Substitutions in an antibody Fv against an OmpA-like domain-containing protein

The target is an OmpA-like domain-containing protein from Fusobacteriales.

Target sequence: MLNSEAPKEMTIVLDERSLNFDFDKSNVKPEYYDLLNNIKEFVEQNNYEITIVGHTDSIGSNAYNFKLSRRRAESVKAKLLEFGLTEDRIVGIEAMGEEQPIATNETKEGRAQNRRVEFKLIQRENK

Starting Fv, numbered sequentially along each chain: VH: QITLKESGPTLVKPTQTLTLTCTVSGFSHTAFRDHWIRQPPGKALEWLGVIDSFDKKTYNAAFMSRLTITKDNSKNQVVLTMNNMDPVDTATYYCARGYLYVRYITYWGQGTLVTVSS VL: DIQMTQSPSSLSASVGDRVTITCKASQDIYMRLAWYQQKPGKAPKLLIYDADIRHTGVPDRFSGSGYGTDFTFTISSLQPEDIATYFCQQYRSYPYTFGQGTKLEIK

A model of the two together, with the target as the first chain:
């Protein structure tokens, strides 16, 4: 590790390969608890505030996907709080539904990339 | 707890420049958007513009020719400058803050009434 | 600019009544709508964001609904402390725009 100082701003992307939900479900499965606890520790160690942003693919209505993206982001928030992240570090939940794809919705692989939760991290200033 | 307080003159003459300062306390400046909004007597609120923590500015086109929003992070202040004031600019002026990555506004100041008259 | 049309402009109701206020957007704002409460001489207070999400600490009697252009704000059982002006605001796009407000009074 040549420079260990964490960046002022970063985004962590958890797509379907990193953290998935069962069809039409929003609960966080136990197999992802270690991942989320590692994120919580990283946030604390580097003094980040976080915004949790939910995304879906384009399958389903816009209104439905908006609500699904919010439920998934809120489930991730709830788990981080359970692991001991203080609530004041979570400065927001944003639900994007299908509004911000990062890959094509025309393929299964692209849709899998769009089904994701993002963490927007900003370091608190010491002064 | 976060508080926002507007300060500046309450009476301005036509053609003069208005300068209002919003002082933010009780929260660190990390990733926020700071807005200026006004309400003319008996009318709906009007959004004037926004500055974010990366110094990106967006102004309402109706006001952009005479409007400047700046920040002084060392003082936790956001400053509104509005040139060439007219009696129709009489309003209560508010500063407000939302978090950068959400779009809704969470915290507002109490507002300050600015009267523009001879 | 997106125009927000709020109705009614004023409303008088009794304690315990169900109160409904509506906002209509001139174009699709998805769910990007907030409701605020403002008491005389006080800062506006965020009640509802994203059309139907209560902000932290907001009592359960306050609710919102809608998507697209038609939005509703409801107080399920009016309380004496709910005397205020209520207004909606869209944040789908700049410039942010506001309903003209609803002044709520208790009989």
């Amino acid at each position: 590790m040549l420079n260990s100082e964490a960046p002022k701003e970063m985004t962590i992307v958890l797509d379907e390969r990193s953290l998935n939900f069962d069809f039409d479900k929003s609960n966080v499965k136990p197999e992802y608890y270690d991942l989320l606890n590692n994120i919580k520790e990283f946030v604390e160690q580097n003094n980040y505030e976080i915004t949790i942003v939910g995304h879906t693919d384009s399958i389903g209505s816009n209104a439905y996907n908006f609500k699904l993206s919010r439920r998934r982001a809120e489930s991730v928030k709830a788990k981080l709080l359970e692991f001991g992240l203080t609530e004041d570090r979570i400065v927001g939940i944003e639900a994007m539904g299908e509004e911000q794809p990062i890959a094509t919705n025309e393929t299964k692989e692209g849709r899998a990339q769009n089904r994701r939760v993002e963490f927007k991290l900003i370091q608190r200033e010491n002064k | 707890q976060i508080t926002l307080k507007e300060s500046g003159p309450t009476l301005v003459k036509p053609t003069q420049t208005l300068t209002l300062t919003c002082t933010v306390s009780g929260f660190s400046h990390t990733a926020f958007r700071d807005h200026w909004i006004r309400q003319p007597p008996g009318k709906a609120l009007e959004w004037l513009g926004v500055i974010d923590s990366f110094d990106k500015k967006t102004y309402n086109a109706a006001f952009m020719s005479r409007l400047t929003i700046t920040k002084d992070n060392s003082k936790n202040q956001v400053v509104l400058t509005m040139n060439n004031m007219d009696p129709v600019d009489t309003a209560t002026y508010y500063c407000a803050r939302g978090y950068l990555y959400v779009r809704y506004i969470t915290y507002w100041g109490q507002g300050t009434l600015v009267t523009v008259s001879s | 600019d997106i125009q927000m049309t709020q109705s009614p402009s004023s409303l008088s109701a009794s304690v315990g009544d169900r109160v409904t206020i509506t906002c209509k957007a001139s174009q699709d704002i998805y769910m990007r709508l907030a409701w605020y409460q403002q008491k005389p001489g006080k800062a506006p207070k965020l009640l509802i964001y994203d059309a139907d999400i209560r902000h932290t600490g907001v009592p359960d009697r306050f609710s919102g609904s809608g998507y697209g252009t038609d939005f509703t704000f409801t107080i399920s059982s009016l309380q004496p402390e709910d005397i205020a002006t209520y207004f909606c605001q869209q944040y789908r796009s700049y410039p942010y725009t506001f309903g003209q407000g609803t002044k709520l009074e208790i009989k």

All structures here are modelled, and every effect on binding is a prediction that no experiment has tested.

Round 1 makes the substitution H:T30->N in CDR-H1 (H: and L: mark the binder's heavy and light chains; target residues have no prefix). The threonine hydrogen-bonds to E49 and rests against E49 and R124. The modelled interaction is about unchanged, and the starting design remains the template, the best design so far. Asparagine only grazes those residues, which suggests that the threonine's side-chain contacts contribute little.

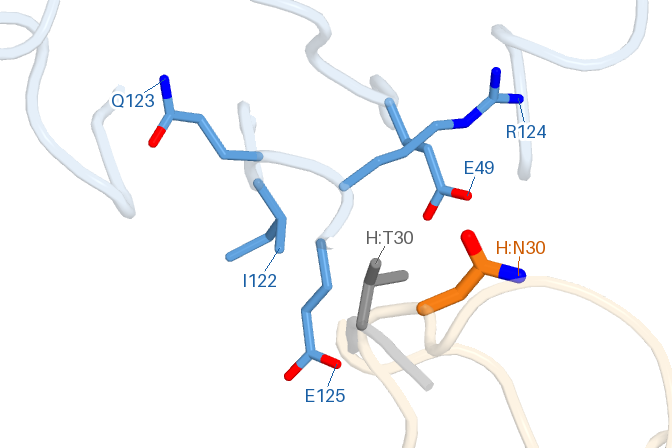
H:T30->N near E49, I122 and R124, with the old side chain in gray, the new one in orange and target residues in blue. Each close-up shows one of several predicted models, with close polar atoms joined by dashes; the description keeps to bonds found in a majority of the models.

Round 2 tries H:Y99->R/H:Y101->R in CDR-H3. H:Y99 lies against V91, while H:Y101 hydrogen-bonds to E9 and contacts T51, K120 and I122 on the target's strands. The modelled interface deteriorates sharply. Neither arginine can be placed reliably. Flexible, charged side chains probably substitute poorly for rings on this partly nonpolar surface, especially near positive K120, but the two effects cannot be separated.

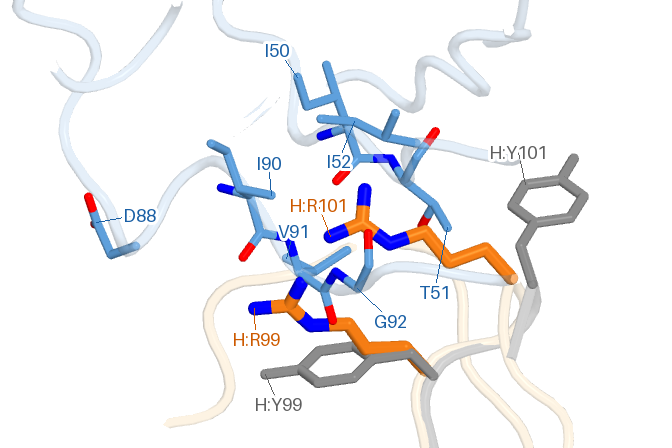
H:Y99->R/H:Y101->R laid onto the template's pose, with target residues including T51, D88 and V91.

Round 3 combines H:T30->N/H:Y101->F, changing the threonine beside E49 and R124 and the tyrosine that bonds to E9. The calculation disfavors the pair, and both new residues have uncertain positions. Since H:T30->N alone is about neutral, suspicion falls on H:Y101->F. Phenylalanine keeps the ring but lacks the hydroxyl, so the hydrogen bond to E9 probably matters.

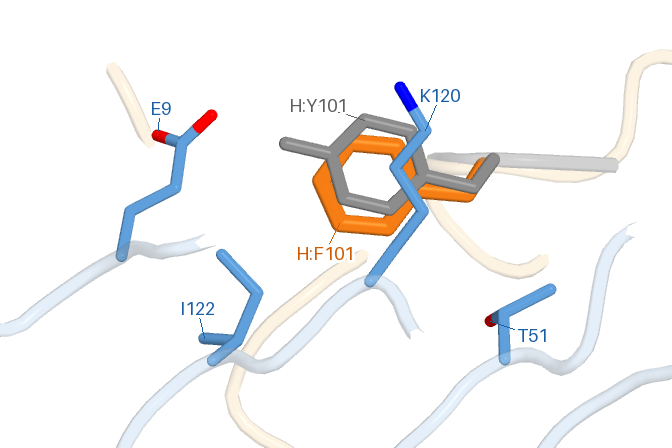
H:Y101->F with E9, T51, K120 and I122.

Round 4 tests H:A31->F, at a CDR-H1 alanine whose methyl group touches I122. By the model, this variant is far less likely to bind, and the template stays. No dependable pose emerges to show the cause, but a plausible reading is that the ring needs more room than exists between the loop and the target.

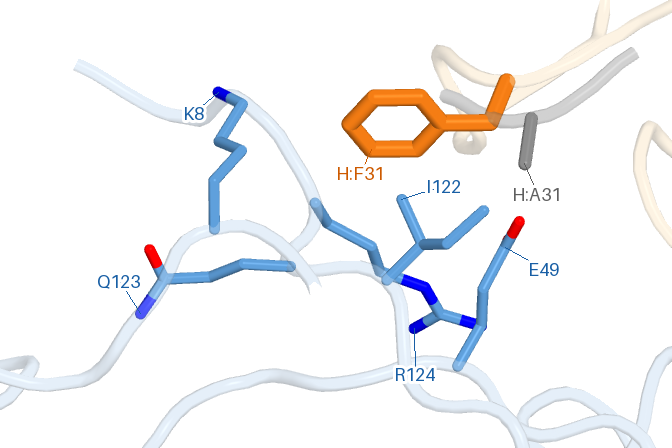
H:A31->F with K8, E49, I122, Q123 and R124.

Round 5 makes H:Y104->R in CDR-H3, where the tyrosine only brushes I93. The modelled interaction gets stronger, and this variant becomes the template. The arginine has no persistent contact with the target. Instead, the backbone of neighboring H:R103 gains a hydrogen bond to E94, while H:T30 loses its bond to E49. The benefit seems indirect, perhaps a shift in the loop or a better charge match to the acidic surface around E94.

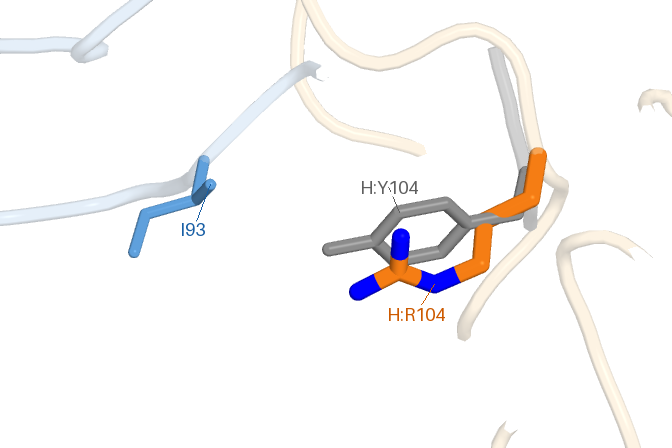
H:Y104->R with I93.

Round 6 pairs H:A31->I/L:Y49->L. The alanine touches I122, and the framework tyrosine has no lasting contact with the target. The modelled interaction gets weaker, so neither is kept. H:I31 still meets I122 and L:L49 stays out of steady contact, but H:H29 loses its packing against V91, as does H:V102 against E94. A bulkier H:31 may displace the heavy-chain loops, in line with round 4, although the framework change could also contribute.

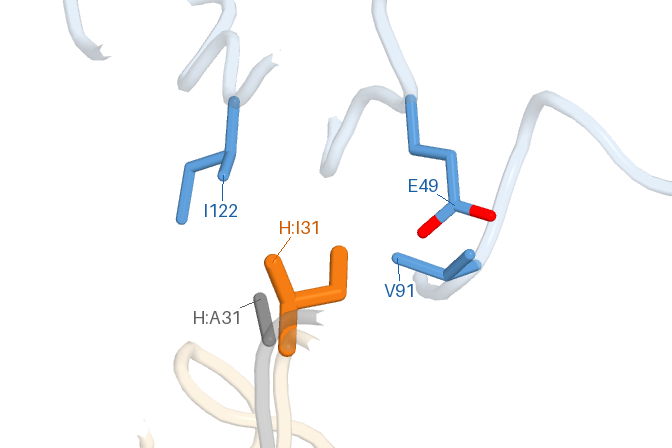
H:A31->I with E49, V91 and I122.

Round 7 introduces H:Y101->R/L:M31->K. The tyrosine bonds to E9 and lies against T51, K120 and I122, while the CDR-L1 methionine rests on F66 in a target helix. The pair is strongly disfavored by the calculation, which settles on no clear placement for either residue. Losing H:Y101 again accompanies a decline, but lysine may also be a poor partner for F66, on a helix that already carries positive K67 and R70.

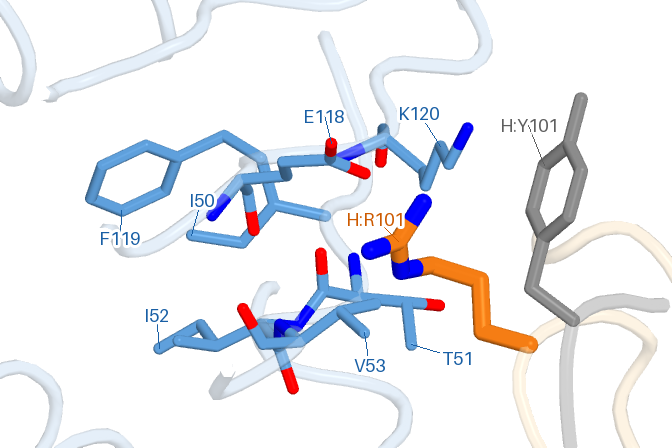
H:Y101->R laid onto the template's pose, with target residues including T51, E118 and K120.

Round 8 tries L:I53->V in CDR-L2, where isoleucine leans on R70. The calculation has no real preference, and the template is retained. Valine keeps the contact with R70, so the extra carbon of isoleucine appears dispensable.

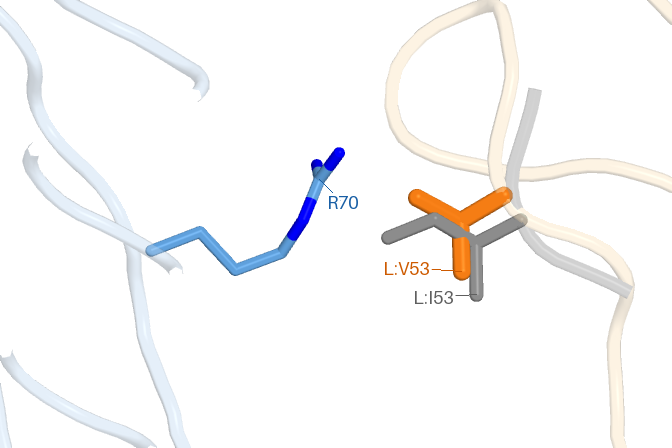
L:I53->V with R70.

Round 9 makes H:F54->R/H:R103->Y. The CDR-H2 phenylalanine contacts I122, and H:R103 bonds to E94 through its backbone. The modelled interface holds about level, and the pair is not carried forward. H:R54 forms a salt bridge with E9. H:Y103 keeps the backbone bond, lies against E94 and M96, and hydrogen-bonds to Q100. These added contacts bring no clear net gain, possibly because removing water from polar groups offsets their value.

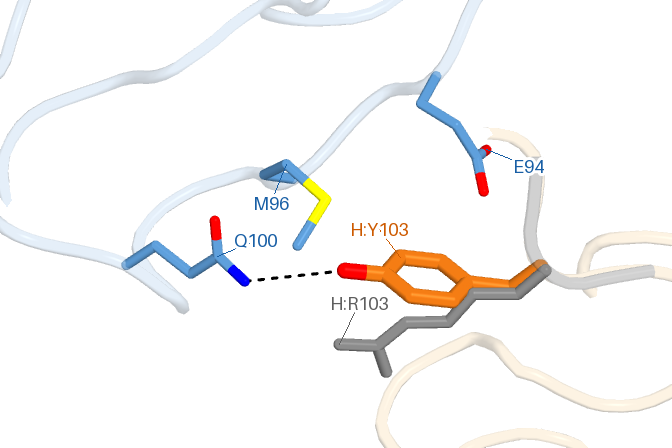
H:R103->Y with E94, M96 and Q100.

Round 10 tests H:F54->T, replacing the same ring beside I122. The predicted likelihood of binding hardly moves, and the template keeps phenylalanine. Threonine makes no consistent target contact, while H:H29 gains a hydrogen bond to the backbone of D88. Together with round 9, this suggests that the interface does not depend on a ring at H:54.

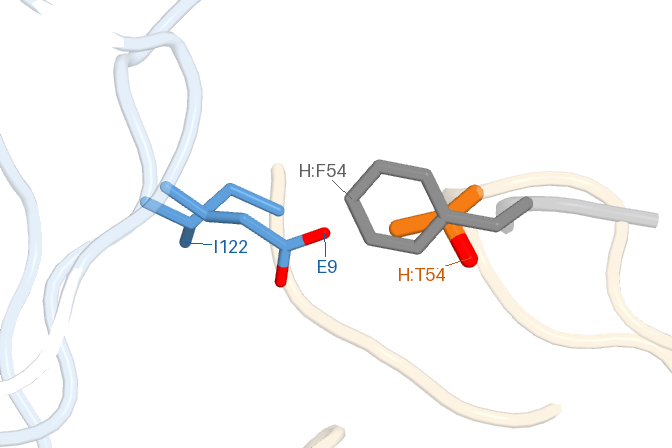
H:F54->T with E9 and I122.

Round 11 makes H:A31->G, removing the methyl group that touches I122. The modelled interface improves, and the glycine joins H:R104 in the template. Its backbone now hydrogen-bonds to E49. With no side chain and greater backbone freedom, glycine probably lets the loop approach E49 more closely. Limited space would also account for the results with phenylalanine and isoleucine here.

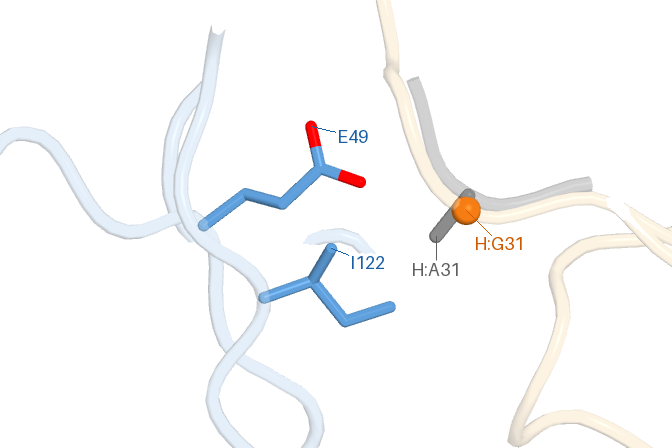
H:A31->G with E49 and I122.

Round 12 tries L:D50->Y in CDR-L2. The aspartate touches F66 and forms a salt bridge with R70, but also sits near the like charge of E94. The variant is less likely to bind, by the model, and is set aside. Tyrosine lies against E94 and A95, hydrogen-bonding to E94 and the A95 backbone. L:R32 gains contact with M96, and L:Y67 loses contact with N62. The aspartate's hold on the helix, particularly the R70 salt bridge, seems worth more than the new bonds and the relief of repulsion.

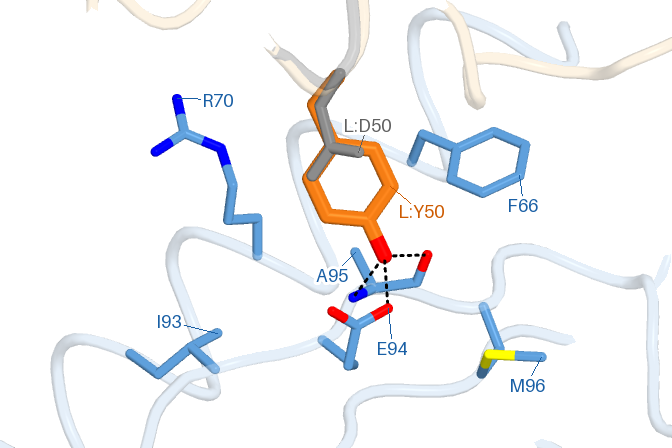
L:D50->Y with target residues including F66, R70, E94 and A95.

Round 13 combines H:Y99->I/H:V102->T in CDR-H3, where the tyrosine contacts V91 and the valine contacts E94. The modelled interaction is about as strong as before, so the template stands. H:I99 maintains the V91 contact, H:T102 merely skims G92, I93 and E94, and H:F54 loses a contact with K8. An aliphatic side chain apparently can serve against V91, though opposing effects within the pair remain possible.

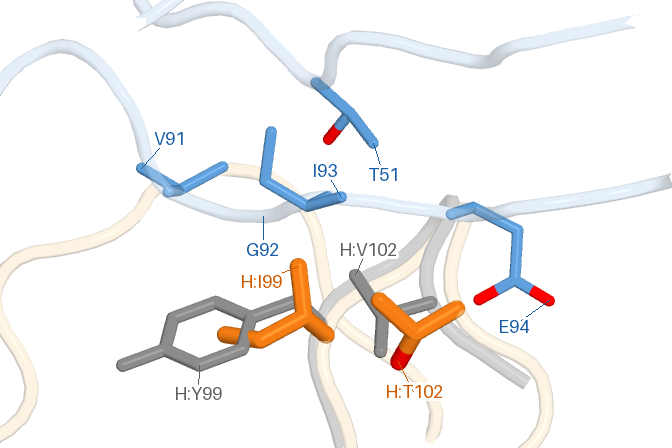
H:Y99->I/H:V102->T with T51, V91, G92, I93 and E94.

Round 14 makes H:V102->I/L:Y30->N. The valine rests against E94, and the CDR-L1 tyrosine against E99. The calculation favors the pair, and both enter the template. H:I102 reaches T51 and G92, and L:N30 hydrogen-bonds to E99. Elsewhere, L:R32 gains contact with F66 and framework L:Y67 gains a hydrogen bond to N62. Isoleucine may fill the space over the strands better, and an amide may suit the glutamate better than a ring does, but neither substitution can be credited alone.

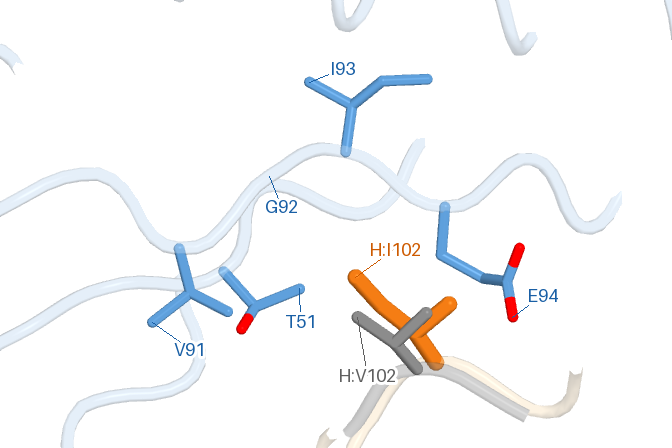
H:V102->I with T51, V91, G92, I93 and E94.

Round 15 tests H:G31->L/L:I53->F. The glycine bonds to E49 through its backbone, and the isoleucine leans on R70. The modelled interaction gets much weaker, and the template is unchanged. H:L31 touches I122 in place of that backbone bond, while L:F53 still meets R70. H:L100 and H:Y101 both lose contact with I122, and H:H29 trades its bond to the D88 backbone for one to E49. Leucine plausibly crowds CDR-H3 away from I122, which fits the other large residues tried at H:31, although a cost from L:F53 cannot be excluded.

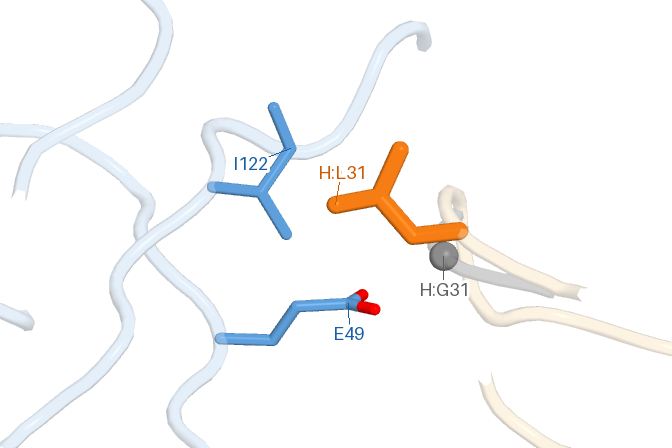
H:G31->L with E49 and I122.

The best design overall is the template from round 14, carrying H:A31->G/H:V102->I/H:Y104->R/L:Y30->N. By the model it is far more likely to bind than the starting Fv, and its interface is predicted with confidence.

Final sequence: VH: QITLKESGPTLVKPTQTLTLTCTVSGFSHTGFRDHWIRQPPGKALEWLGVIDSFDKKTYNAAFMSRLTITKDNSKNQVVLTMNNMDPVDTATYYCARGYLYIRRITYWGQGTLVTVSS VL: DIQMTQSPSSLSASVGDRVTITCKASQDINMRLAWYQQKPGKAPKLLIYDADIRHTGVPDRFSGSGYGTDFTFTISSLQPEDIATYFCQQYRSYPYTFGQGTKLEIK

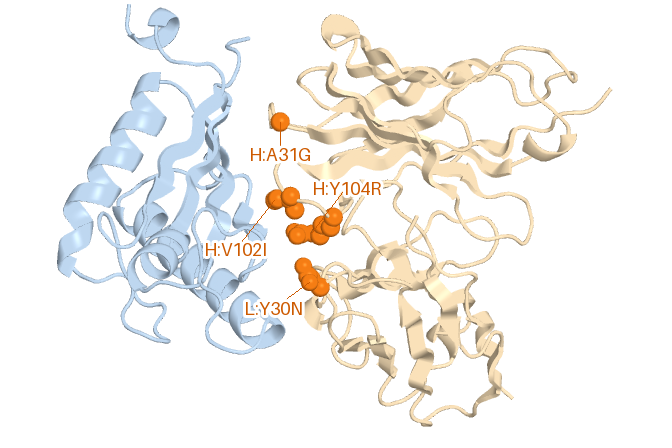
The whole final complex, with the target in pale blue, the binder in pale orange and the side chains that differ from the start as orange spheres.

On the target's strands and adjoining loops, the predictions favor a close fit by the heavy chain. They prefer tyrosine at H:101, with its ring against T51, K120 and I122 and its hydroxyl available to E9. Nonpolar side chains surround it: tyrosine or isoleucine at H:99 for V91, leucine at H:100 for I122, and isoleucine at H:102 for T51 and G92, the last favored jointly with L:N30. Backbone hydrogen bonds run from H:T30 and H:G31 to E49, and from H:103 to E94. Glycine is the preferred residue at H:31, and arginine is favored over tyrosine at H:104 despite lacking a steady contact.

For the light chain, the predictions favor aspartate at L:50, facing R70 on the helix. The best model also pairs L:D52 with K67, L:R32 with E94, L:M31 with F66, L:N30 with E99 and L:Y67 with N62 and A63, although no round isolates these contributions. There is some latitude at H:54 and H:103, and valine serves at L:53. The calculations argue against bulk at H:31, against replacing H:Y101, against the tested pairs that put positive charges on nonpolar contacts, and against trading the R70 salt bridge for a tyrosine's hydrogen bonds.